The target is the transcription regulator padR from Actinomycetes.

Target sequence: MARSSGFDSGNLSDAAVHILLALTKPRHGYAVMQFLHDASHGHIDIGPASLYTTLKKLTAASLITEVDTEENRRIYHITPHGHEVLTANLERRRQLIAMADSILETS

Starting minibinder sequence: MSADELYDKAERDWEDYLKKFDALLEAIDNGESREEVMRLRRALDEAMIIFRQSVVELRAKKREDDEAALQ

Modelled complex:
Amino acid sequence: MARSSGFDSGNLSDAAVHILLALTKPRHGYAVMQFLHDASHGHIDIGPASLYTTLKKLTAASLITEVDTEENRRIYHITPHGHEVLTANLERRRQLIAMADSILETS
Amino acid sequence: MSADELYDKAERDWEDYLKKFDALLEAIDNGESREEVMRLRRALDEAMIIFRQSVVELRAKKREDDEAALQ
């Protein structure tokens, strides 16, 4: 897949947004998977391969960091750049909701 | 097993899966033989099965514990 360089505020999937939210605190990968499951009430069912490849893409885009621990666990954490991209994406979603409310109210 | 022990197992199986995933990717990047890549792919598939079973057991235990707490 050759789209990893396209991570900016306008091109975050729902999964990427949830992963970035989970990583506002440092977490290892299994904890991220569990967070996605719990926060979505089971609606986000990302597989291990998809989660790991997304984590690698976010790391390559410098939106998160990855460090190995002494116990051979990989710890991920959002970067300042990742926080900026996440916040901008969330603002765009807020604006979409406001637009939808206006349109549906006049229907 | 307790929920804590099942969580630790799921975490270990997750890390084993990632180790095998990285080994496969490195073998591909290094241009290793088709035979070696296939061996690593089979190891990765096996690790996925093991990990998925660990998650199933953990989630079943958590539901059981949650239900007992509500009763």

Nothing here has been assayed; all structures and effects on binding are a model's predictions.

## Mutant 1: position 51

The swap is phenylalanine 51 to isoleucine, in the binder's second helix, where the ring lies against target Tyr30, Met33 and Pro48. Computed scoring places the mutant far below the starting design, which remains the incumbent. The model finds no reliable binding arrangement, perhaps because isoleucine cannot span this nonpolar patch.

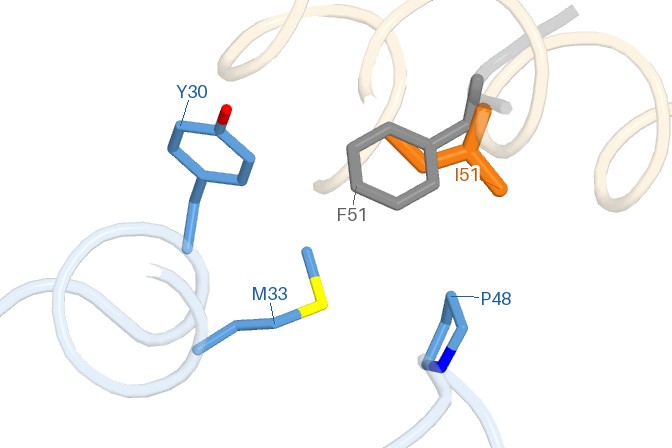
Phenylalanine 51 (old side chain, gray) to isoleucine (new, orange), with target Tyr30, Met33 and Pro48 (blue). Only one of the repeated predictions is pictured each time, with dashes for its possible hydrogen bonds; some don't hold up in repeat predictions, and the text doesn't count them.

## Mutant 2: position 58

Leucine 58 to tyrosine alters a second-helix residue that rests on target Tyr30. Relative to the incumbent, the swap makes a far better predicted binder and is carried forward. Tyr58 lies against target Gln34, while binder Arg59 gains a hydrogen bond to Gln34 and a salt bridge to target Asp45. The larger, more polar ring may suit this surface and help position its neighbor.

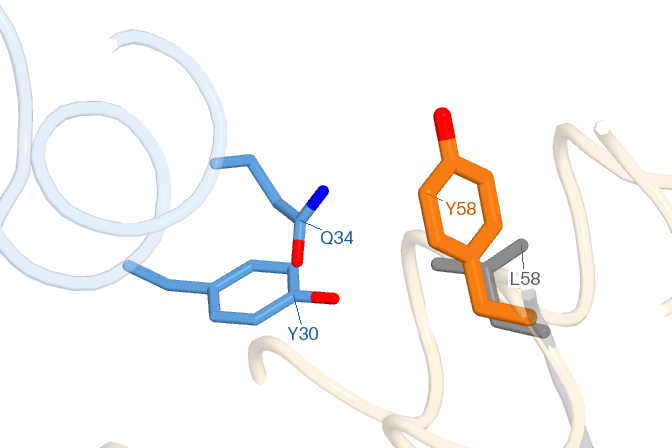
Leucine 58 to tyrosine, with target Tyr30 and Gln34.

## Mutant 3: positions 17 and 25

Two first-helix swaps come together: tyrosine 17 to phenylalanine, against target Pro48, and leucine 25 to aspartate, where the leucine grazes target Lys56. The modelled grip is tighter than before, and both are kept. Phe17 covers target Pro48 and Ala49, and Asp25 forms a salt bridge with Lys56. Nonpolar packing or charge pairing could each contribute.

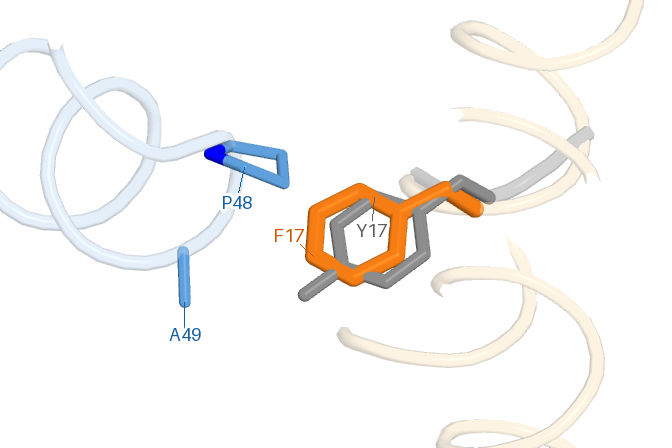
Tyrosine 17 to phenylalanine, with target Pro48 and Ala49.

## Mutant 4: position 59

Arginine 59 to threonine changes a second-helix residue that engages target Gln34, His37 and Asp45. The prediction places it below the incumbent. Thr59 makes no lasting contact, and binder Tyr58 leaves Gln34, although binder Glu15 gains a hydrogen bond to the backbone of target Arg74. Threonine probably lacks the necessary reach and charge.

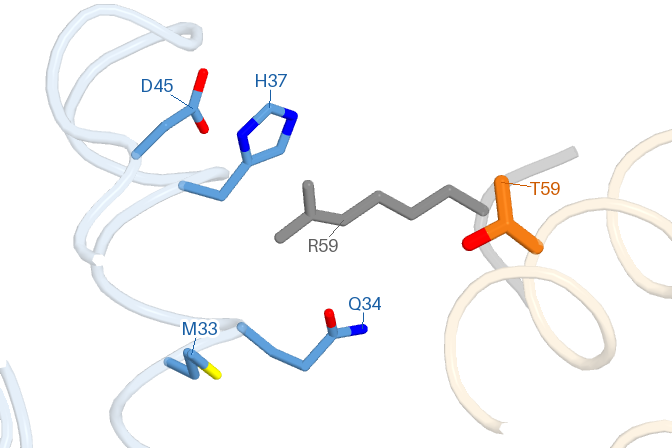
Arginine 59 to threonine, with target Gln34, His37 and Asp45.

## Mutant 5: position 59

Arginine 59 to valine replaces the same partner of target Gln34, His37 and Asp45. The result is a far poorer predicted binder than the incumbent. Val59 only brushes Gln34, again suggesting a need for length and charge. The contacts do not explain why it fares worse than threonine.

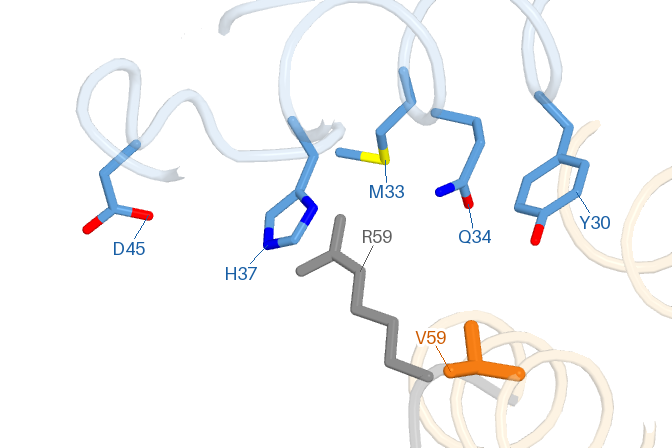
Arginine 59 to valine, with target Gln34, His37 and Asp45.

## Mutant 6: positions 17 and 58

Phenylalanine 17 to tryptophan, on target Pro48 and Ala49, accompanies tyrosine 58 to isoleucine, on target Gln34. The computed grip is much looser than before. Trp17 adds target Tyr52, Ile58 shifts to target Tyr30, and binder Glu11 loses its salt bridge to target Arg73. Isoleucine may behave like the original leucine, though tryptophan's bulk could also matter.

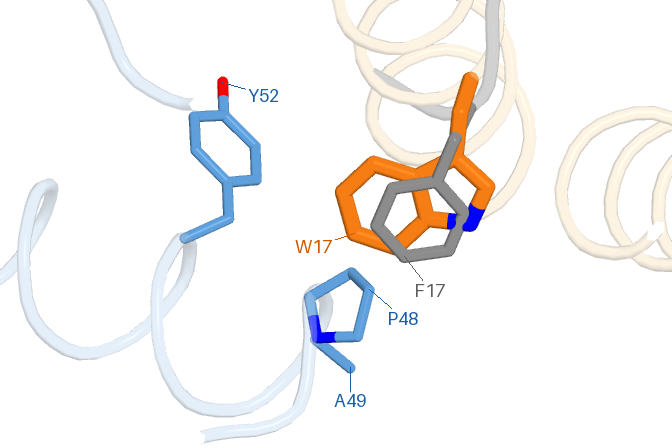
Phenylalanine 17 to tryptophan, with target Pro48, Ala49 and Tyr52.

## Mutant 7: position 51

Phenylalanine 51 to tyrosine adds a hydroxyl to the ring touching target Tyr30, Met33 and Pro48. Modelling places it below the incumbent. Tyr51 keeps Tyr30 and Pro48 but loses Met33, suggesting that a polar tip fits this patch poorly.

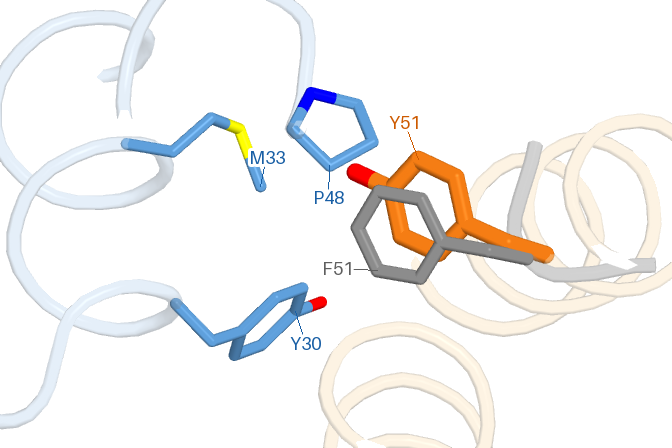
Phenylalanine 51 to tyrosine, with target Tyr30, Met33 and Pro48.

## Mutant 8: position 55

Valine 55 to tryptophan enlarges a second-helix contact with target Tyr30. Relative to the incumbent, this makes a far poorer predicted binder. Trp55 reaches target Gln34 as well, but binder Tyr58 loses Gln34 and binder Ala10 loses Tyr30. Despite new hydrogen bonds elsewhere, the large ring probably crowds its neighbors.

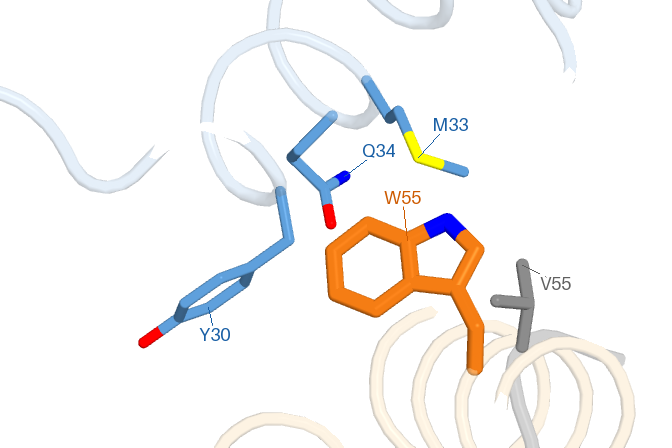
Valine 55 to tryptophan, with target Tyr30, Met33 and Gln34.

## Mutant 9: position 18

Leucine 18 to alanine shortens a first-helix side chain resting on target Tyr52. The predicted grip is tighter, and this mutant becomes the incumbent. Ala18 still touches Tyr52, and binder Glu15 gains a hydrogen bond to the backbone of target Arg74. The smaller residue may let the helix settle closer.

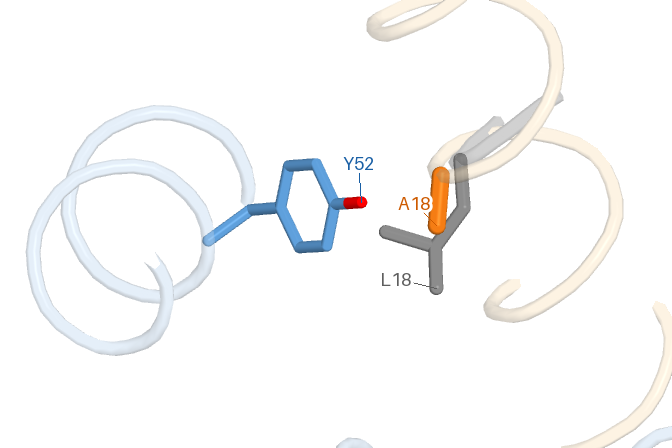
Leucine 18 to alanine, with target Tyr52.

## Mutant 10: positions 14 and 59

Tryptophan 14 to tyrosine is paired with arginine 59 to glutamine. The first-helix tryptophan spans target Gly29, Tyr30, Pro48, Leu51 and Tyr52, and the arginine engages target Gln34, His37 and Asp45. Computed scoring puts the pair far below the incumbent. Tyr14 loses Pro48 and Tyr52, and Gln59 keeps only the Gln34 hydrogen bond. Both reduced packing and the missing charge plausibly contribute.

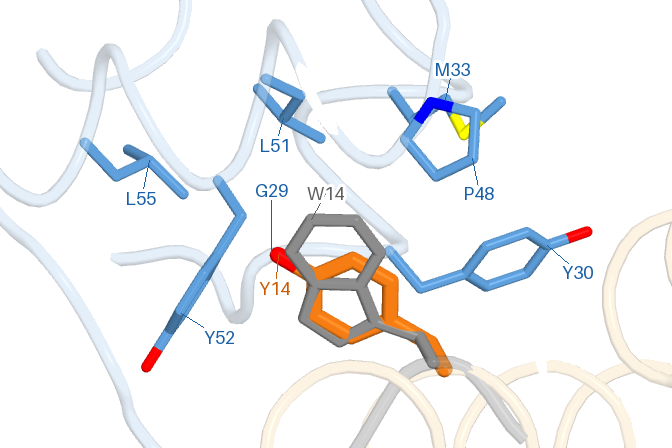
Tryptophan 14 to tyrosine, with target Gly29, Tyr30, Pro48, Leu51 and Tyr52.

## Mutant 11: position 17

Phenylalanine 17 to valine replaces the ring over target Pro48 and Ala49. The binder is predicted to be about equivalent to the incumbent, which stays. Val17 only skims Pro48, and binder Asp25 trades its salt bridge with target Lys56 for a hydrogen bond to target Tyr52. A ring appears dispensable here.

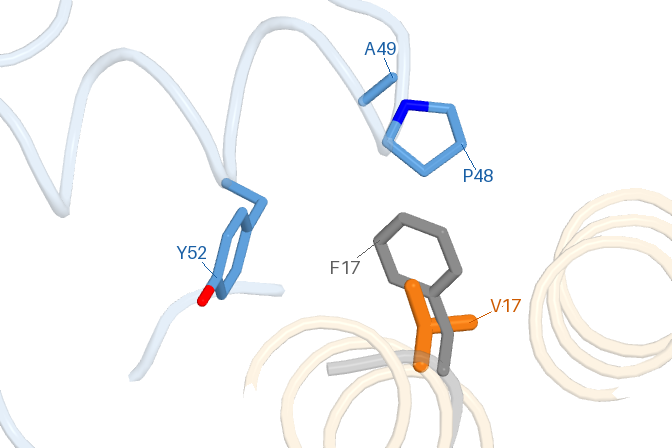
Phenylalanine 17 to valine, with target Pro48, Ala49 and Tyr52.

## Mutant 12: position 14

Tryptophan 14 to valine changes the residue spanning target Gly29, Tyr30, Pro48, Leu51 and Tyr52. The modelled grip is looser than before. Val14 retains only Tyr30, and binder Glu15 and Asp22 lose hydrogen bonds to target Arg74 and Tyr52, respectively. The broad ring probably helps seat the first helix.

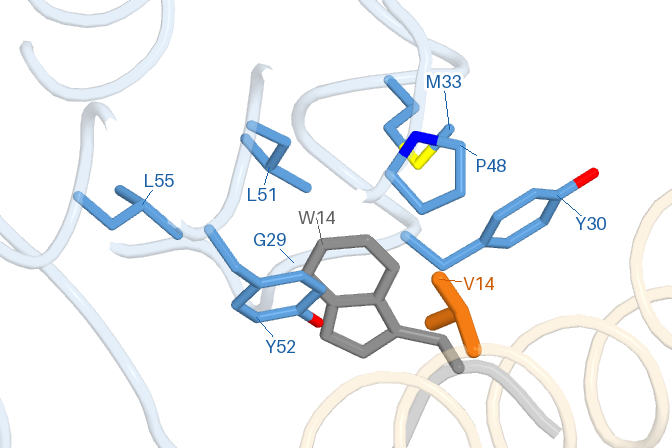
Tryptophan 14 to valine, with target Gly29, Tyr30, Pro48, Leu51 and Tyr52.

## Mutant 13: position 11

Glutamate 11 to leucine alters a first-helix contact with target His28 and Arg73. The prediction places it level with the incumbent, and it is not kept. Leu11 holds both contacts and adds target Tyr30, so the charge seems unnecessary.

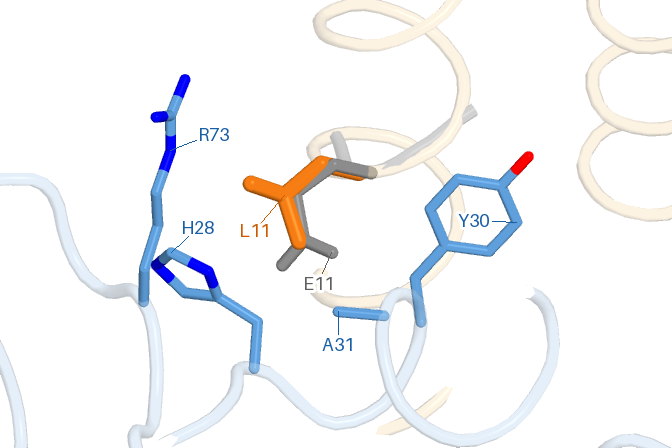
Glutamate 11 to leucine, with target His28, Tyr30 and Arg73.

## Mutant 14: positions 10 and 58

Alanine 10 to tyrosine, in the first helix against target Tyr30, joins tyrosine 58 to valine, against target Gln34. Together they make a far poorer predicted binder than the incumbent. Tyr10 hydrogen-bonds to the Tyr30 backbone, but Val58 has no stable contact, and binder Tyr7 and Glu11 leave target His28. Crowding at 10, lost reach at 58, or both may be responsible.

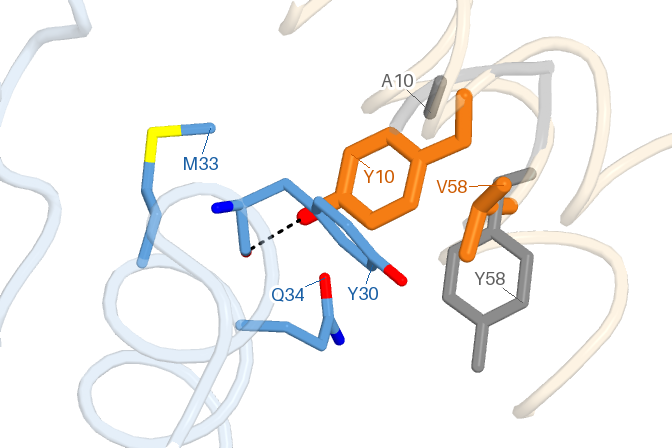
Alanine 10 to tyrosine and tyrosine 58 to valine, with target Tyr30, Met33 and Gln34.

## Mutant 15: position 57

Glutamate 57 to glutamine neutralizes a second-helix residue with no persistent target contact. The expected grip is about as tight as before, and the incumbent stays. Gln57 is likewise unengaged, which probably explains the result.

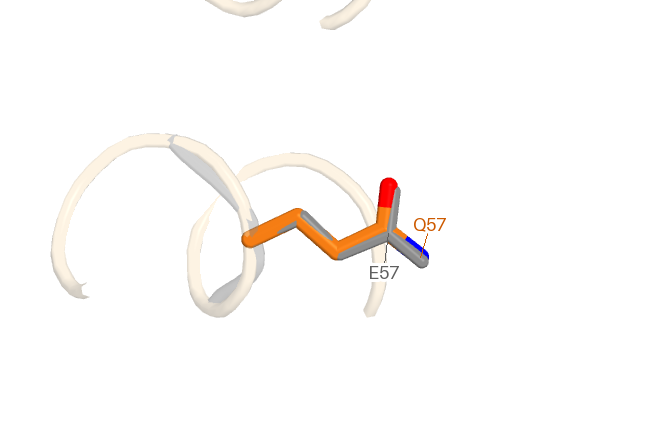
Glutamate 57 to glutamine, with no target residue near enough to draw.

## Mutant 16: position 11

Glutamate 11 to valine revisits the contact with target His28 and Arg73. Modelling places it level with the incumbent, which is retained. Like leucine, Val11 keeps both partners and adds target Tyr30, suggesting a tolerant site.

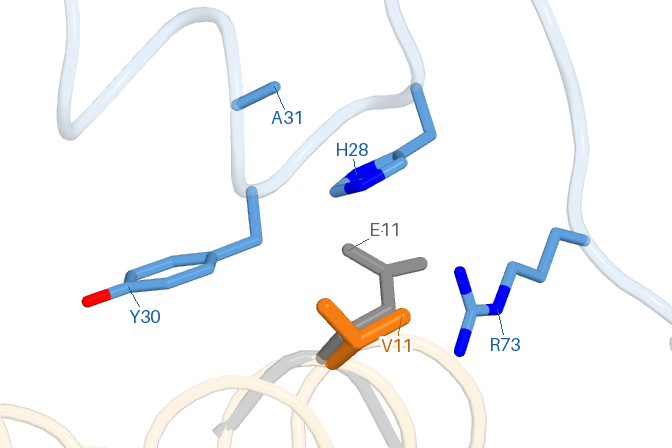
Glutamate 11 to valine, with target His28, Tyr30 and Arg73.

## Mutant 17: positions 18 and 58

Alanine 18 to leucine, on target Tyr52, comes with tyrosine 58 to methionine, on target Gln34. Relative to the incumbent, the pair makes a poorer predicted binder. Both contacts persist and Leu18 adds target Arg74, but binder Glu15 loses its hydrogen bond to the Arg74 backbone. This fits the earlier preference for alanine, though methionine's share is unresolved.

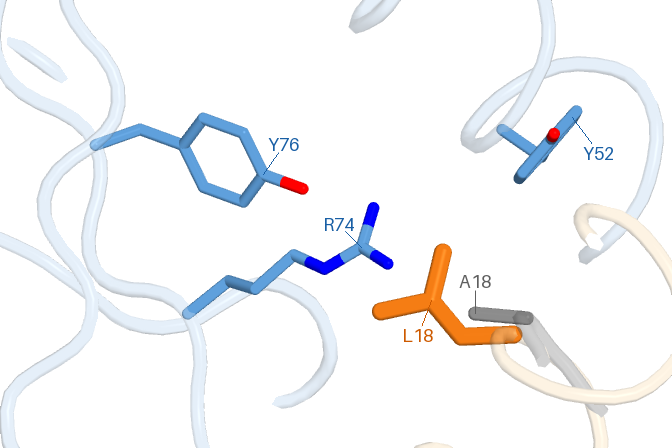
Alanine 18 to leucine, with target Tyr52, Arg74 and Tyr76.

## Mutant 18: positions 51 and 58

Phenylalanine 51 to valine, on target Tyr30, Met33 and Pro48, accompanies tyrosine 58 to tryptophan, on target Gln34. The computed grip is much looser than before. Trp58 keeps Gln34, whereas Val51 retains only Pro48. The isoleucine result at 51 suggests that losing this ring is costly, but the two swaps are not separated.

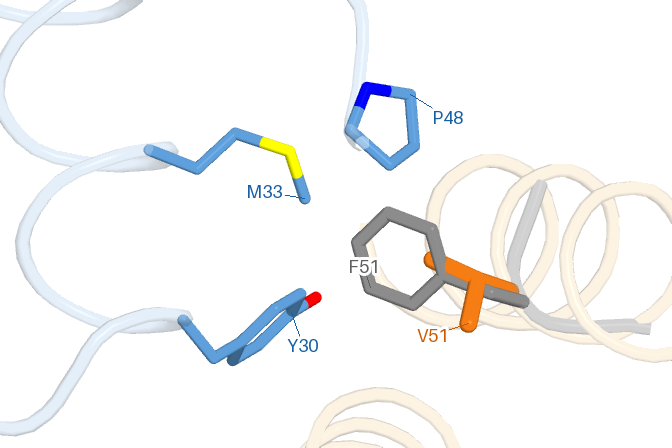
Phenylalanine 51 to valine, with target Tyr30, Met33 and Pro48.

## Mutant 19: positions 11 and 17

Glutamate 11 to glutamine, on target His28 and Arg73, joins phenylalanine 17 to tyrosine, on target Pro48 and Ala49. Computed scoring puts the pair level with the incumbent, and neither is kept. These contacts all survive and Gln11 adds target Tyr30, consistent with tolerance at both positions.

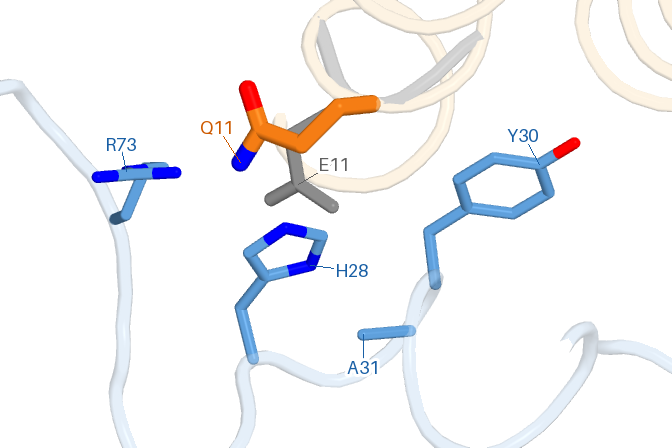
Glutamate 11 to glutamine, with target His28, Tyr30 and Arg73.

## Final design and target preferences

The best design is mutant 9, predicted to bind far better than the start. It carries leucine 58 to tyrosine, tyrosine 17 to phenylalanine, leucine 25 to aspartate and leucine 18 to alanine.

Final sequence: MSADELYDKAERDWEDFAKKFDALDEAIDNGESREEVMRLRRALDEAMIIFRQSVVEYRAKKREDDEAALQ

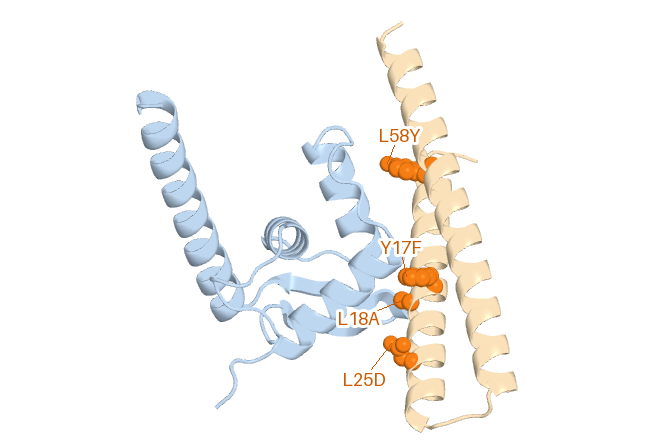
The final complex, with the target pale blue, the binder pale orange and side chains that differ from the start as orange spheres.

The predictions favor an aromatic center, with binder Trp14 and Phe51 covering the target surface around Tyr30 and Pro48. On one flank they favor binder Tyr58 against target Gln34, and the long, positive Arg59 reaching target Gln34 and Asp45. On the other they favor a small residue at binder position 18. Nearby, the binder's acidic Glu15, Asp22 and Asp25 meet the target patch of Tyr52, Lys56 and Arg74, although none of these acids is tested alone.

Binder positions 11, 17 and 57 appear tolerant, tryptophan at 17 being a possible exception. The predictions argue against shrinking Trp14, replacing Phe51 with a branched or hydroxyl-bearing side chain, putting a short neutral residue at 59 or leucine at 58, and adding bulk at 55 or possibly 10.